The binder covered a surface where a helix lies beside a stretch of beta strand, presenting a nonpolar patch bordered by charged side chains. This surface belonged to a DUF4440 domain-containing protein from Pseudomonadota, and the binder was a nanobody.

Target sequence: MDLAAHLLDLETQLHRQDVRADGIALRRLIAEDFFEFGVSGTVWTREAVIEALRGEAFSMREVSDFRLTLLADDVALVTYRGHRVATPHRPSSDSLRSSIWRLREGRWQMQFHQGTPLL

Starting nanobody: QVQLVESGGGLVQAGGSLRLSCGASGTSVTRNIMGWYRQASGKQRELVASINFKGHTQYADSVKGRFTISRDNAKNTVYLQMNSLKPEDTAVYYCKAQKFVNYRLKPYWGQGTQVTVSS

Folding the sequences together gives this model.
Amino acid sequence: MDLAAHLLDLETQLHRQDVRADGIALRRLIAEDFFEFGVSGTVWTREAVIEALRGEAFSMREVSDFRLTLLADDVALVTYRGHRVATPHRPSSDSLRSSIWRLREGRWQMQFHQGTPLL
Amino acid sequence: QVQLVESGGGLVQAGGSLRLSCGASGTSVTRNIMGWYRQASGKQRELVASINFKGHTQYADSVKGRFTISRDNAKNTVYLQMNSLKPEDTAVYYCKAQKFVNYRLKPYWGQGTQVTVSS
Repeated sequence: MDLAAHLLDLETQLHRQDVRADGIALRRLIAEDFFEFGVSGTVWTREAVIEALRGEAFSMREVSDFRLTLLADDVALVTYRGHRVATPHRPSSDSLRSSIWRLREGRWQMQFHQGTPLL
Repeated sequence: QVQLVESGGGLVQAGGSLRLSCGASGTSVTRNIMGWYRQASGKQRELVASINFKGHTQYADSVKGRFTISRDNAKNTVYLQMNSLKPEDTAVYYCKAQKFVNYRLKPYWGQGTQVTVSS
């Protein structure tokens, strides 16, 4: 499996309900030094994001326009359009997403994430 | 040249079953994210089901438990088994493939096949 397909798989694992409920799986995917700039201006650390994901109501997500840019042998920029599918309790939303993935000790982990809402 | 050809649509009574097929050429279904979308008259096209590179499936809440996406690698074909059909399932059903080209995930669409569920 080439690197782009592998990183798309890892990115989308974080969208799965079963993975979001599994703190061990999340810590394998999210680096210890991870941080995220949230849309409200909050800066999220790994443990804060794991707690937030556990508490968030599940919505189906679609990924389109996924692009890998290999910045270094061990640093990958991932960008895509994310669509969260509407539920009876929550309207759909669209955003542009970016993640930095880093290869350490033979494993890719997400080091940074940010979403920009689309209107 | 990636080409997708849907078949298996038609008129069916409520409670009935139908199996859609999407034959792919110019690519292997195992190297694509394959999906079924539908568009009812006057509505936006929506994701119904998808199957990724590793065989993980997703379903819209409205079809979960009734529809099954699967693939036959030998025939290079993706299926949508639709059981317990309802009039609200009436739509044009489209097959979508997403394949990496130079680290960018690019979409390809079939022409669509009509499914009509009578009450």

All structures and binding effects described here were computed, and only experiments could confirm them. Residues are numbered sequentially along each chain, not by an antibody scheme. Each design was made from the baseline, the best sequence up to that point, and compared with it.

## Design 1: position 53

Binder Phe53, which rested on target Ala5 and Leu8 in the helix, was swapped to Asn. The design ranked far worse than the starting nanobody. No reliable complex emerged, but a polar amide probably suited this nonpolar patch poorly.

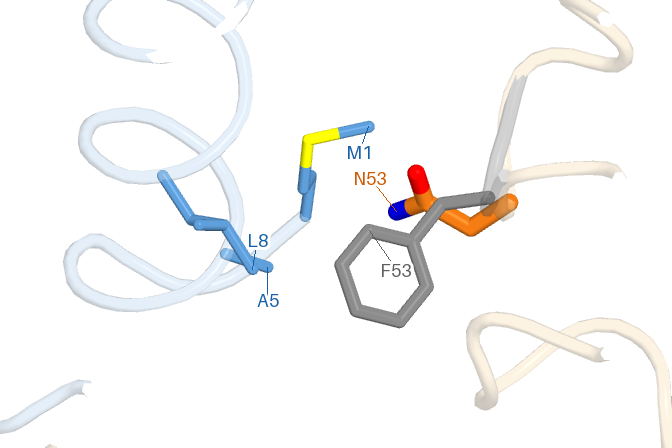
Phe53 to Asn, overlaid on the baseline pose near target Ala5 and Leu8, with the old side chain gray, the new orange and target residues blue. Only one of the repeated predictions is pictured each time, with dashes for its possible hydrogen bonds; the text follows the consensus of the predictions, so the two can differ.

## Design 2: positions 104 and 105

The swaps were Arg104 to Tyr and Leu105 to Phe, both in CDR3. Arg104 lay against the similarly charged target Arg67, while Leu105 touched target Leu8 and Phe66 and shared a backbone hydrogen bond with the latter. Predicted binding was greatly reduced, and the nanobody could not be placed with confidence. Either ring may have been too bulky.

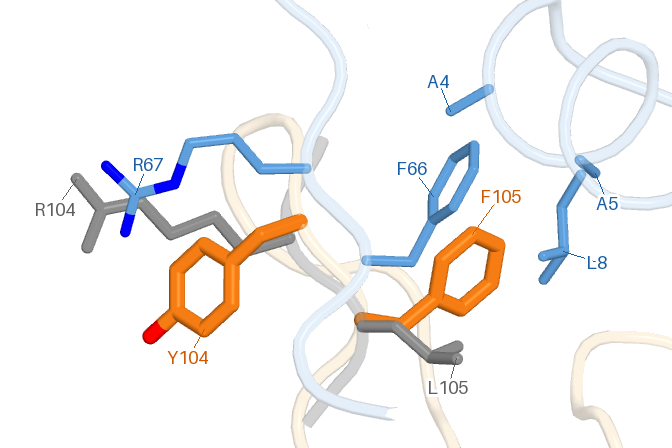
Arg104 to Tyr and Leu105 to Phe, near target Leu8, Phe66 and Arg67.

## Design 3: positions 98 and 100

Gln98 to Ile accompanied Phe100 to Trp. Gln98 grazed target Val63 and Ser64, and Phe100 spanned helix and strand at target Ala4, Ala5, Leu8 and Phe66. The pair scored far below the baseline. Without a dependable structure, crowding by the larger indole was only a possible explanation.

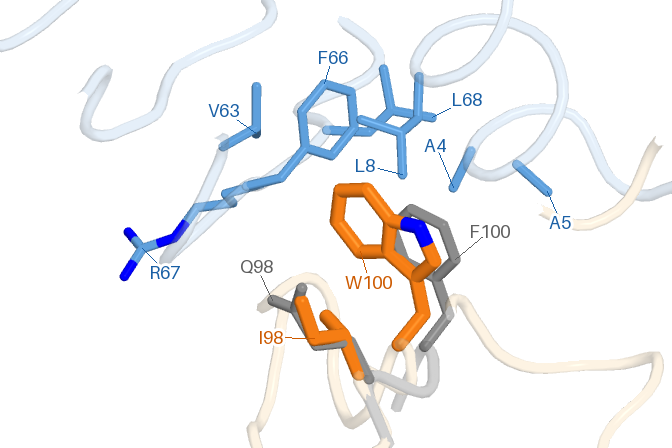
Gln98 to Ile and Phe100 to Trp, overlaid on the baseline pose near target Leu8, Val63 and Phe66.

## Design 4: positions 53, 56 and 100

This design combined Phe53 to Trp, His56 to Phe and Phe100 to Tyr. Both original phenylalanines touched the target helix, and His56 hydrogen-bonded to target Arg16. By the model, it was far less likely to bind, and its placement was uncertain. Enlarging two rings against the same helix may have spoiled the fit.

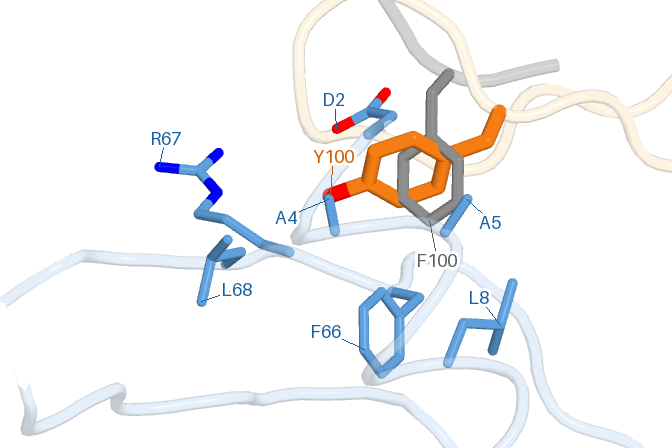
Phe100 to Tyr, near target Ala4, Ala5, Leu8 and Phe66.

## Design 5: positions 100 and 102

Phe100 to Ile replaced the ring between the target's helix and strand, while Asn102 to Asp changed a residue with no lasting target contact. The design ranked better and became the baseline. Ile100 touched target Ala4, Ala5 and Phe66 but not Leu8, Asp102 found no steady partner, and binder Lys54 lost contact with target Met1. A compact hydrophobic residue may have fitted more easily, although neither swap was tested alone.

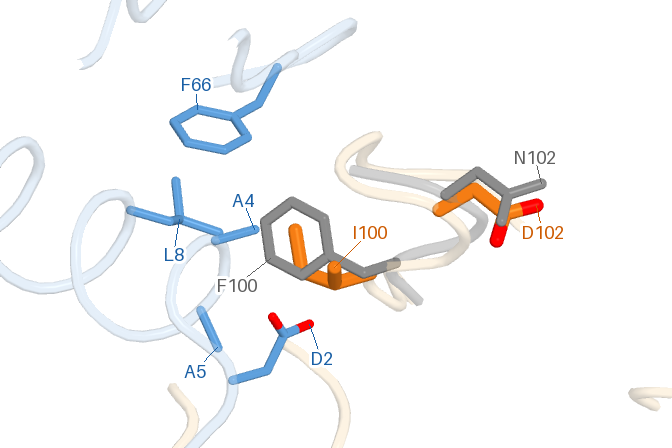
Phe100 to Ile and Asn102 to Asp, with target Ala4, Ala5 and Phe66.

## Design 6: positions 33, 104 and 105

Ile33 to Leu joined Arg104 to Trp and Leu105 to Arg. Ile33 brushed target Leu8, Arg104 met target Arg67, and Leu105 sat on the nonpolar patch. Predicted binding fell sharply, with no trustworthy pose. A charge pushed against target Leu8 and Phe66 was one plausible cause.

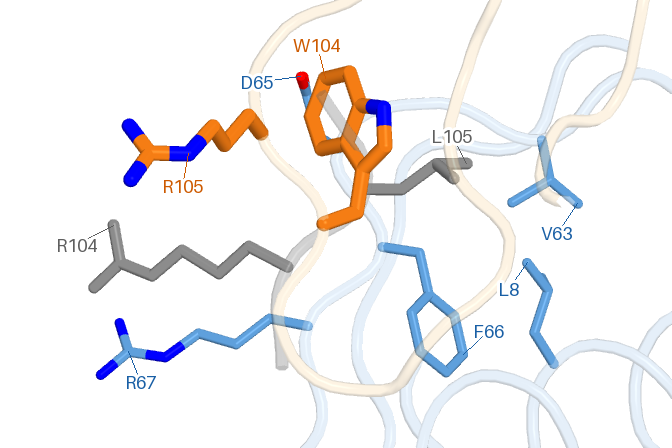
Arg104 to Trp and Leu105 to Arg, overlaid on the baseline pose near target Leu8, Phe66 and Arg67.

## Design 7: positions 33 and 53

Ile33 to Ala shortened a marginal neighbor of target Leu8, and Phe53 to Trp enlarged the ring over target Ala5 and Leu8. The result ranked far worse. Ala33 made no steady contact, Trp53 lay against target Asp9 instead, and binder Tyr103 lost target Ala4. The indole perhaps could not fit where the smaller ring had been.

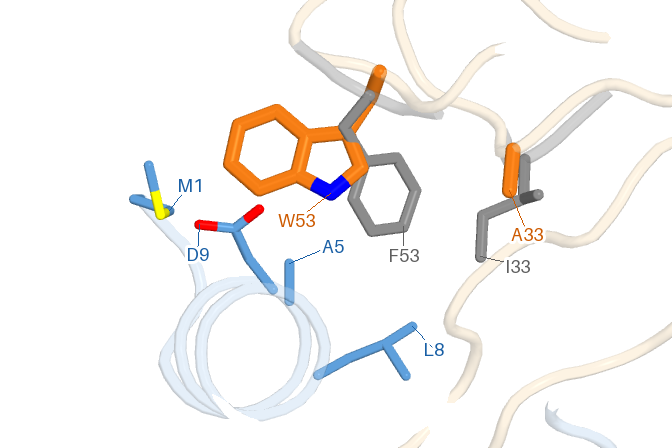
Ile33 to Ala and Phe53 to Trp, with target Ala5, Leu8 and Asp9.

## Design 8: position 58

Binder Gln58, lying against target Met60, was swapped to Tyr. This single change scored far below the baseline. Tyr58 still touched Met60, so the contacts did not explain the loss.

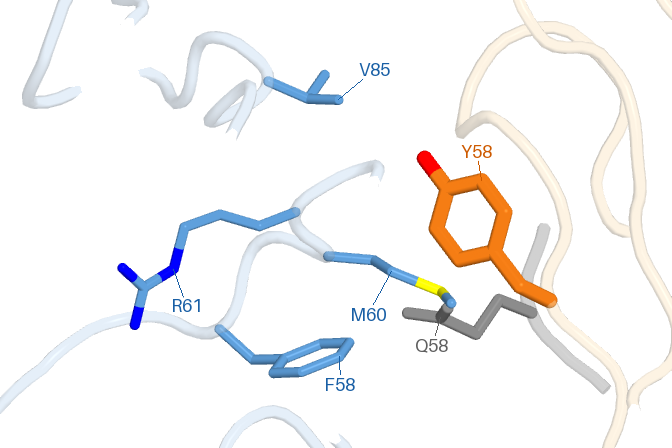
Gln58 to Tyr, near target Phe58, Met60 and Arg61.

## Design 9: position 103

Tyr103 to Asn altered a residue that touched target Ala4, Leu68 and Leu70 and shared a backbone hydrogen bond with Leu68. Predicted binding was improved, and the swap entered the baseline. Asn103 gave up Leu70 but kept the other contacts and the bond. The ring was apparently dispensable, as main-chain pairing does not require it, but the source of the gain was unclear.

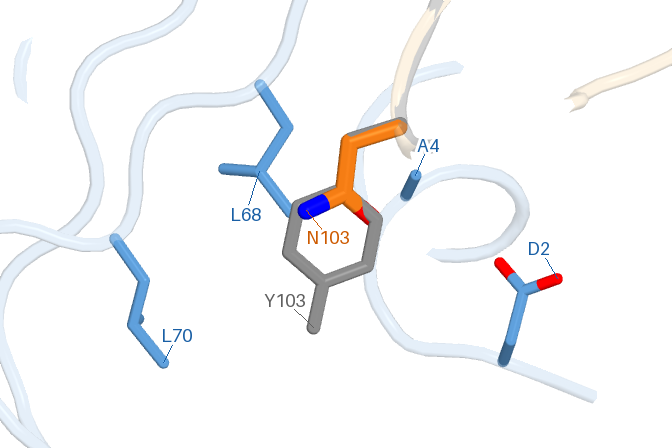
Tyr103 to Asn, near target Ala4, Leu68 and Leu70.

## Design 10: positions 53 and 105

Phe53 to Met and Leu105 to Asp changed two residues covering target Leu8. The model judged binding far less likely and gave no convincing complex. Burying a carboxylate on a nonpolar surface means stripping away its water, which may have contributed.

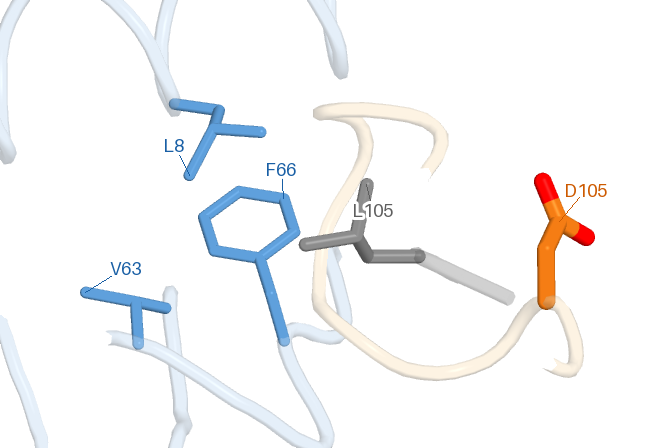
Leu105 to Asp, overlaid on the baseline pose near target Leu8, Val63 and Phe66.

## Design 11: positions 54, 98 and 104

The swaps were Lys54 to Arg, Gln98 to Thr and Arg104 to Lys. Lys54 formed a salt bridge with target Asp9, Gln98 grazed target Val63, and Arg104 adjoined target Arg67. The design ranked worse. Both the salt bridge and the like-charge pairing persisted, while Thr98 had no steady contact. These small differences identified no clear cause.

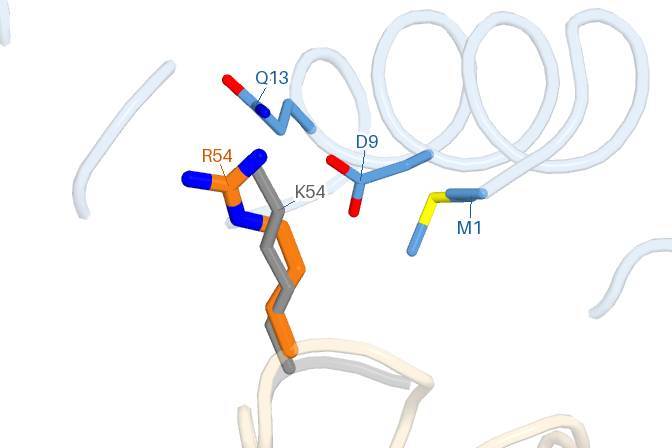
Lys54 to Arg, near target Met1, Asp9 and Gln13.

## Design 12: positions 58, 59 and 105

Gln58 to Asn and Tyr59 to Gly came with Leu105 to Ile. The first two touched target Met60, Tyr59 only faintly, and Leu105 covered target Leu8 and Phe66. Predicted binding was reduced. Ile105 held Phe66 but traded Leu8 for target Val63 and Ser64. Binder Ile100 lost Phe66 and Asn103 lost target Ala4, although Ile33, Lys96 and Gln98 gained contacts. Branching nearer the backbone at 105 may have shifted CDR3.

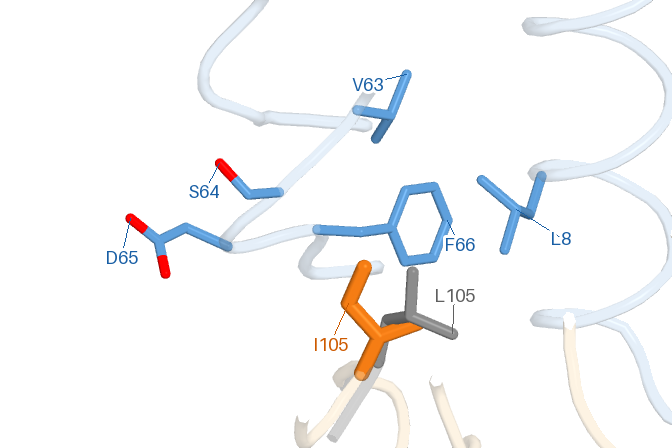
Leu105 to Ile, near target Leu8, Val63, Ser64 and Phe66.

## Design 13: positions 59 and 104

Tyr59 to Arg, at the fringe of target Met60, was paired with Arg104 to Lys, beside target Arg67. Predicted binding was essentially unchanged, so the baseline stood. Both positions kept their contacts, and binder Ile33 settled onto target Leu8. Lysine presumably left any repulsion from Arg67 in place.

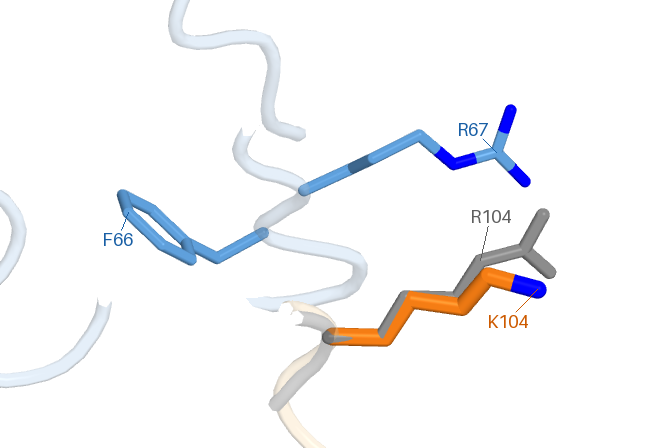
Arg104 to Lys, near target Phe66 and Arg67.

## Design 14: positions 103 and 105

Asn103 to Leu and Leu105 to Phe altered the residues whose backbones paired with target Leu68 and Phe66. The design scored far below the baseline and lacked a reliable pose. Phe105 had also appeared in Design 2, suggesting, without proving, that a ring there disturbed the pairing.

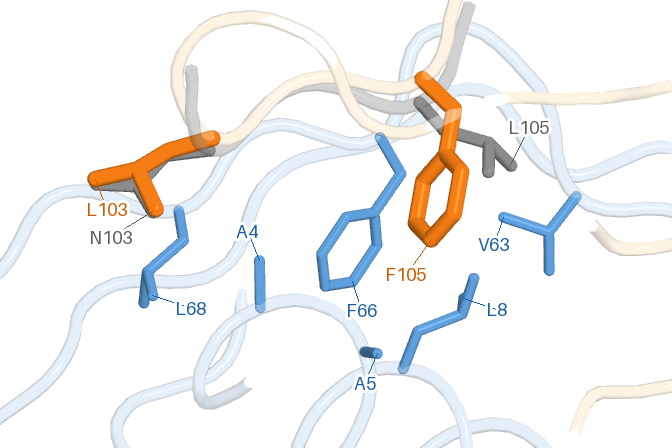
Asn103 to Leu and Leu105 to Phe, near target Leu8, Phe66 and Leu68.

## Design 15: positions 100 and 103

Ile100 to Gly accompanied Asn103 to Met. Ile100 touched target Ala4, Ala5 and Phe66, and Asn103 touched target Ala4 and Leu68. Binding became far less likely by the model, which found no secure placement. Glycine may have removed hydrophobic cover and loosened the loop, though Met103 could also have mattered.

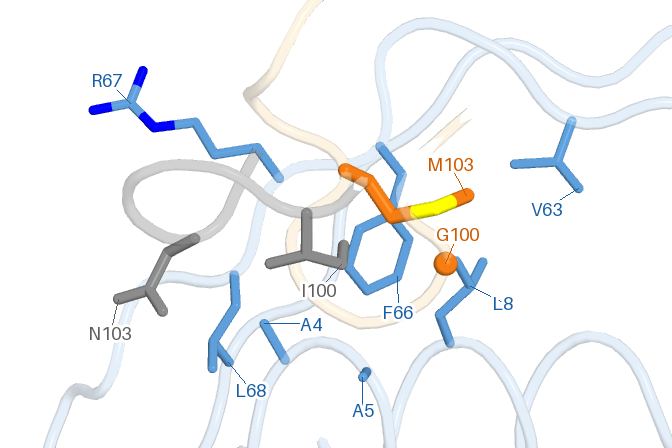
Ile100 to Gly and Asn103 to Met, overlaid on the baseline pose near target Ala4, Phe66 and Leu68.

## Design 16: positions 52, 104 and 105

Asn52 to Ser joined Arg104 to Leu and Leu105 to Val. Asn52 skimmed target Asp9, Arg104 met target Arg67, and Leu105 covered target Leu8 and Phe66. The combination ranked far worse. Ser52 had no steady contact, and Leu104 touched Arg67 without the like charge. Val105 kept its backbone bond but lost Leu8, and binder Ile100 lost Phe66, while Ile33 and Gln98 gained contacts. Valine was possibly too short to span strand and helix.

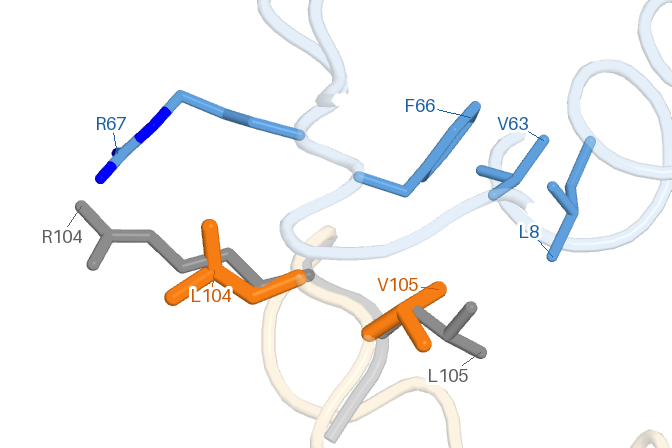
Arg104 to Leu and Leu105 to Val, near target Leu8, Phe66 and Arg67.

## Design 17: positions 53, 56 and 59

CDR2 received Phe53 to Met, His56 to Tyr and Tyr59 to Lys. Phe53 covered target Ala5 and Leu8, His56 hydrogen-bonded to target Arg16, and Tyr59 grazed target Met60. The design scored above the baseline and replaced it.

Met53 and Lys59 only brushed those same partners, and Tyr56 lay against Arg16 without the hydrogen bond. Elsewhere, binder Gln58 and Gln98 gained hydrogen bonds to the backbones of target Arg61 and Val63, and binder Lys96 formed a salt bridge with target Glu62. Together the swaps may have seated the nanobody better along the strand.

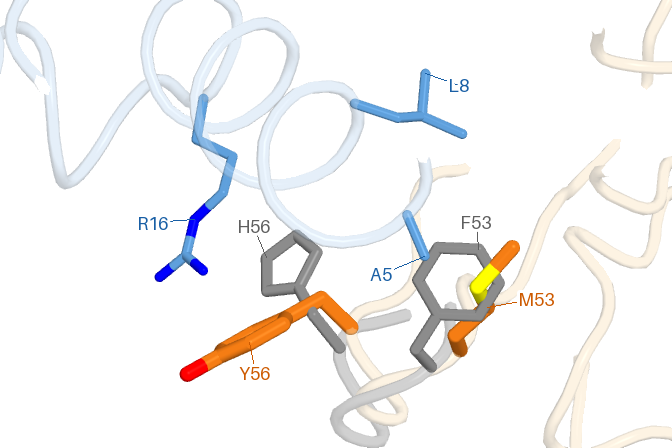
Phe53 to Met and His56 to Tyr, with target Ala5, Leu8 and Arg16.

## Design 18: position 56

Binder Tyr56, resting on target Arg16, was swapped to Phe. The two versions ranked about level, and Tyr56 stayed. Phe56 kept the contact, suggesting that the ring, a common partner for arginine, mattered more than the hydroxyl.

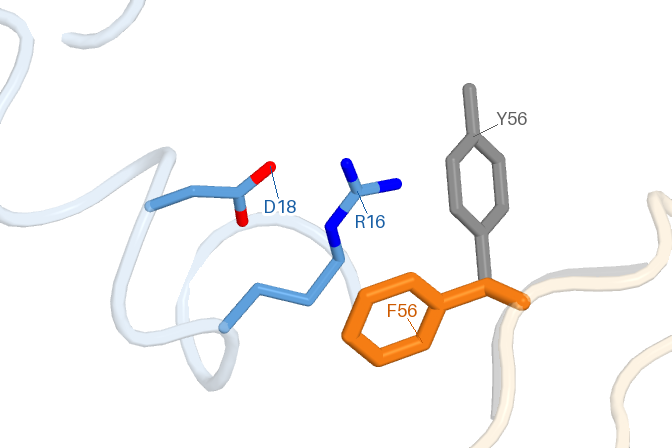
Tyr56 to Phe, near target Arg16 and Asp18.

## The resulting interface

Design 17 was the best overall and ranked far better than the start, with a confidently modelled interface. It carried Phe53 to Met, His56 to Tyr, Tyr59 to Lys, Phe100 to Ile, Asn102 to Asp and Tyr103 to Asn.

Final nanobody: QVQLVESGGGLVQAGGSLRLSCGASGTSVTRNIMGWYRQASGKQRELVASINMKGYTQKADSVKGRFTISRDNAKNTVYLQMNSLKPEDTAVYYCKAQKIVDNRLKPYWGQGTQVTVSS

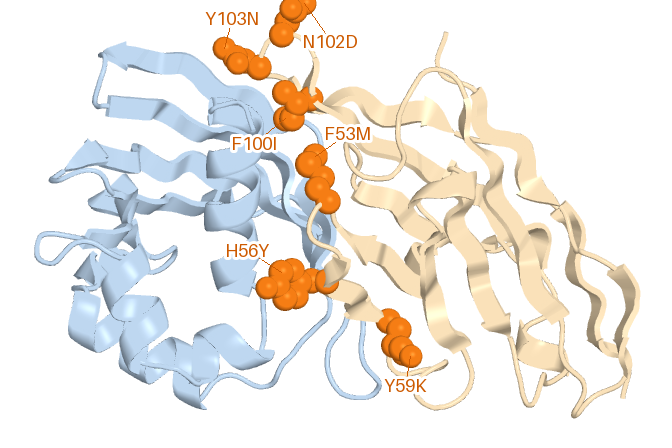
The final complex, with the target pale blue, the binder pale orange and side chains changed from the start as orange spheres.

The predictions favored medium-sized hydrophobic side chains, Ile100 and Leu105, over the target's Leu8 and Phe66 patch, with backbone bonds from binder positions 103 and 105 to the strand. A small Asn sufficed at 103, Phe or Met served at 53, and Tyr or Phe at 56 suited target Arg16. Around this center, the favored design paired Lys54 and Lys96 with target Asp9 and Glu62, bonded Gln58 and Gln98 to the target backbone, and set framework Tyr37 and Leu47 against Glu62.

The predictions disfavored Asn at 53 and Tyr at 58. Designs with Trp at 53, with Gly, Tyr or Trp at 100, or with any tested replacement of Leu105 also ranked worse, although those swaps always came with others.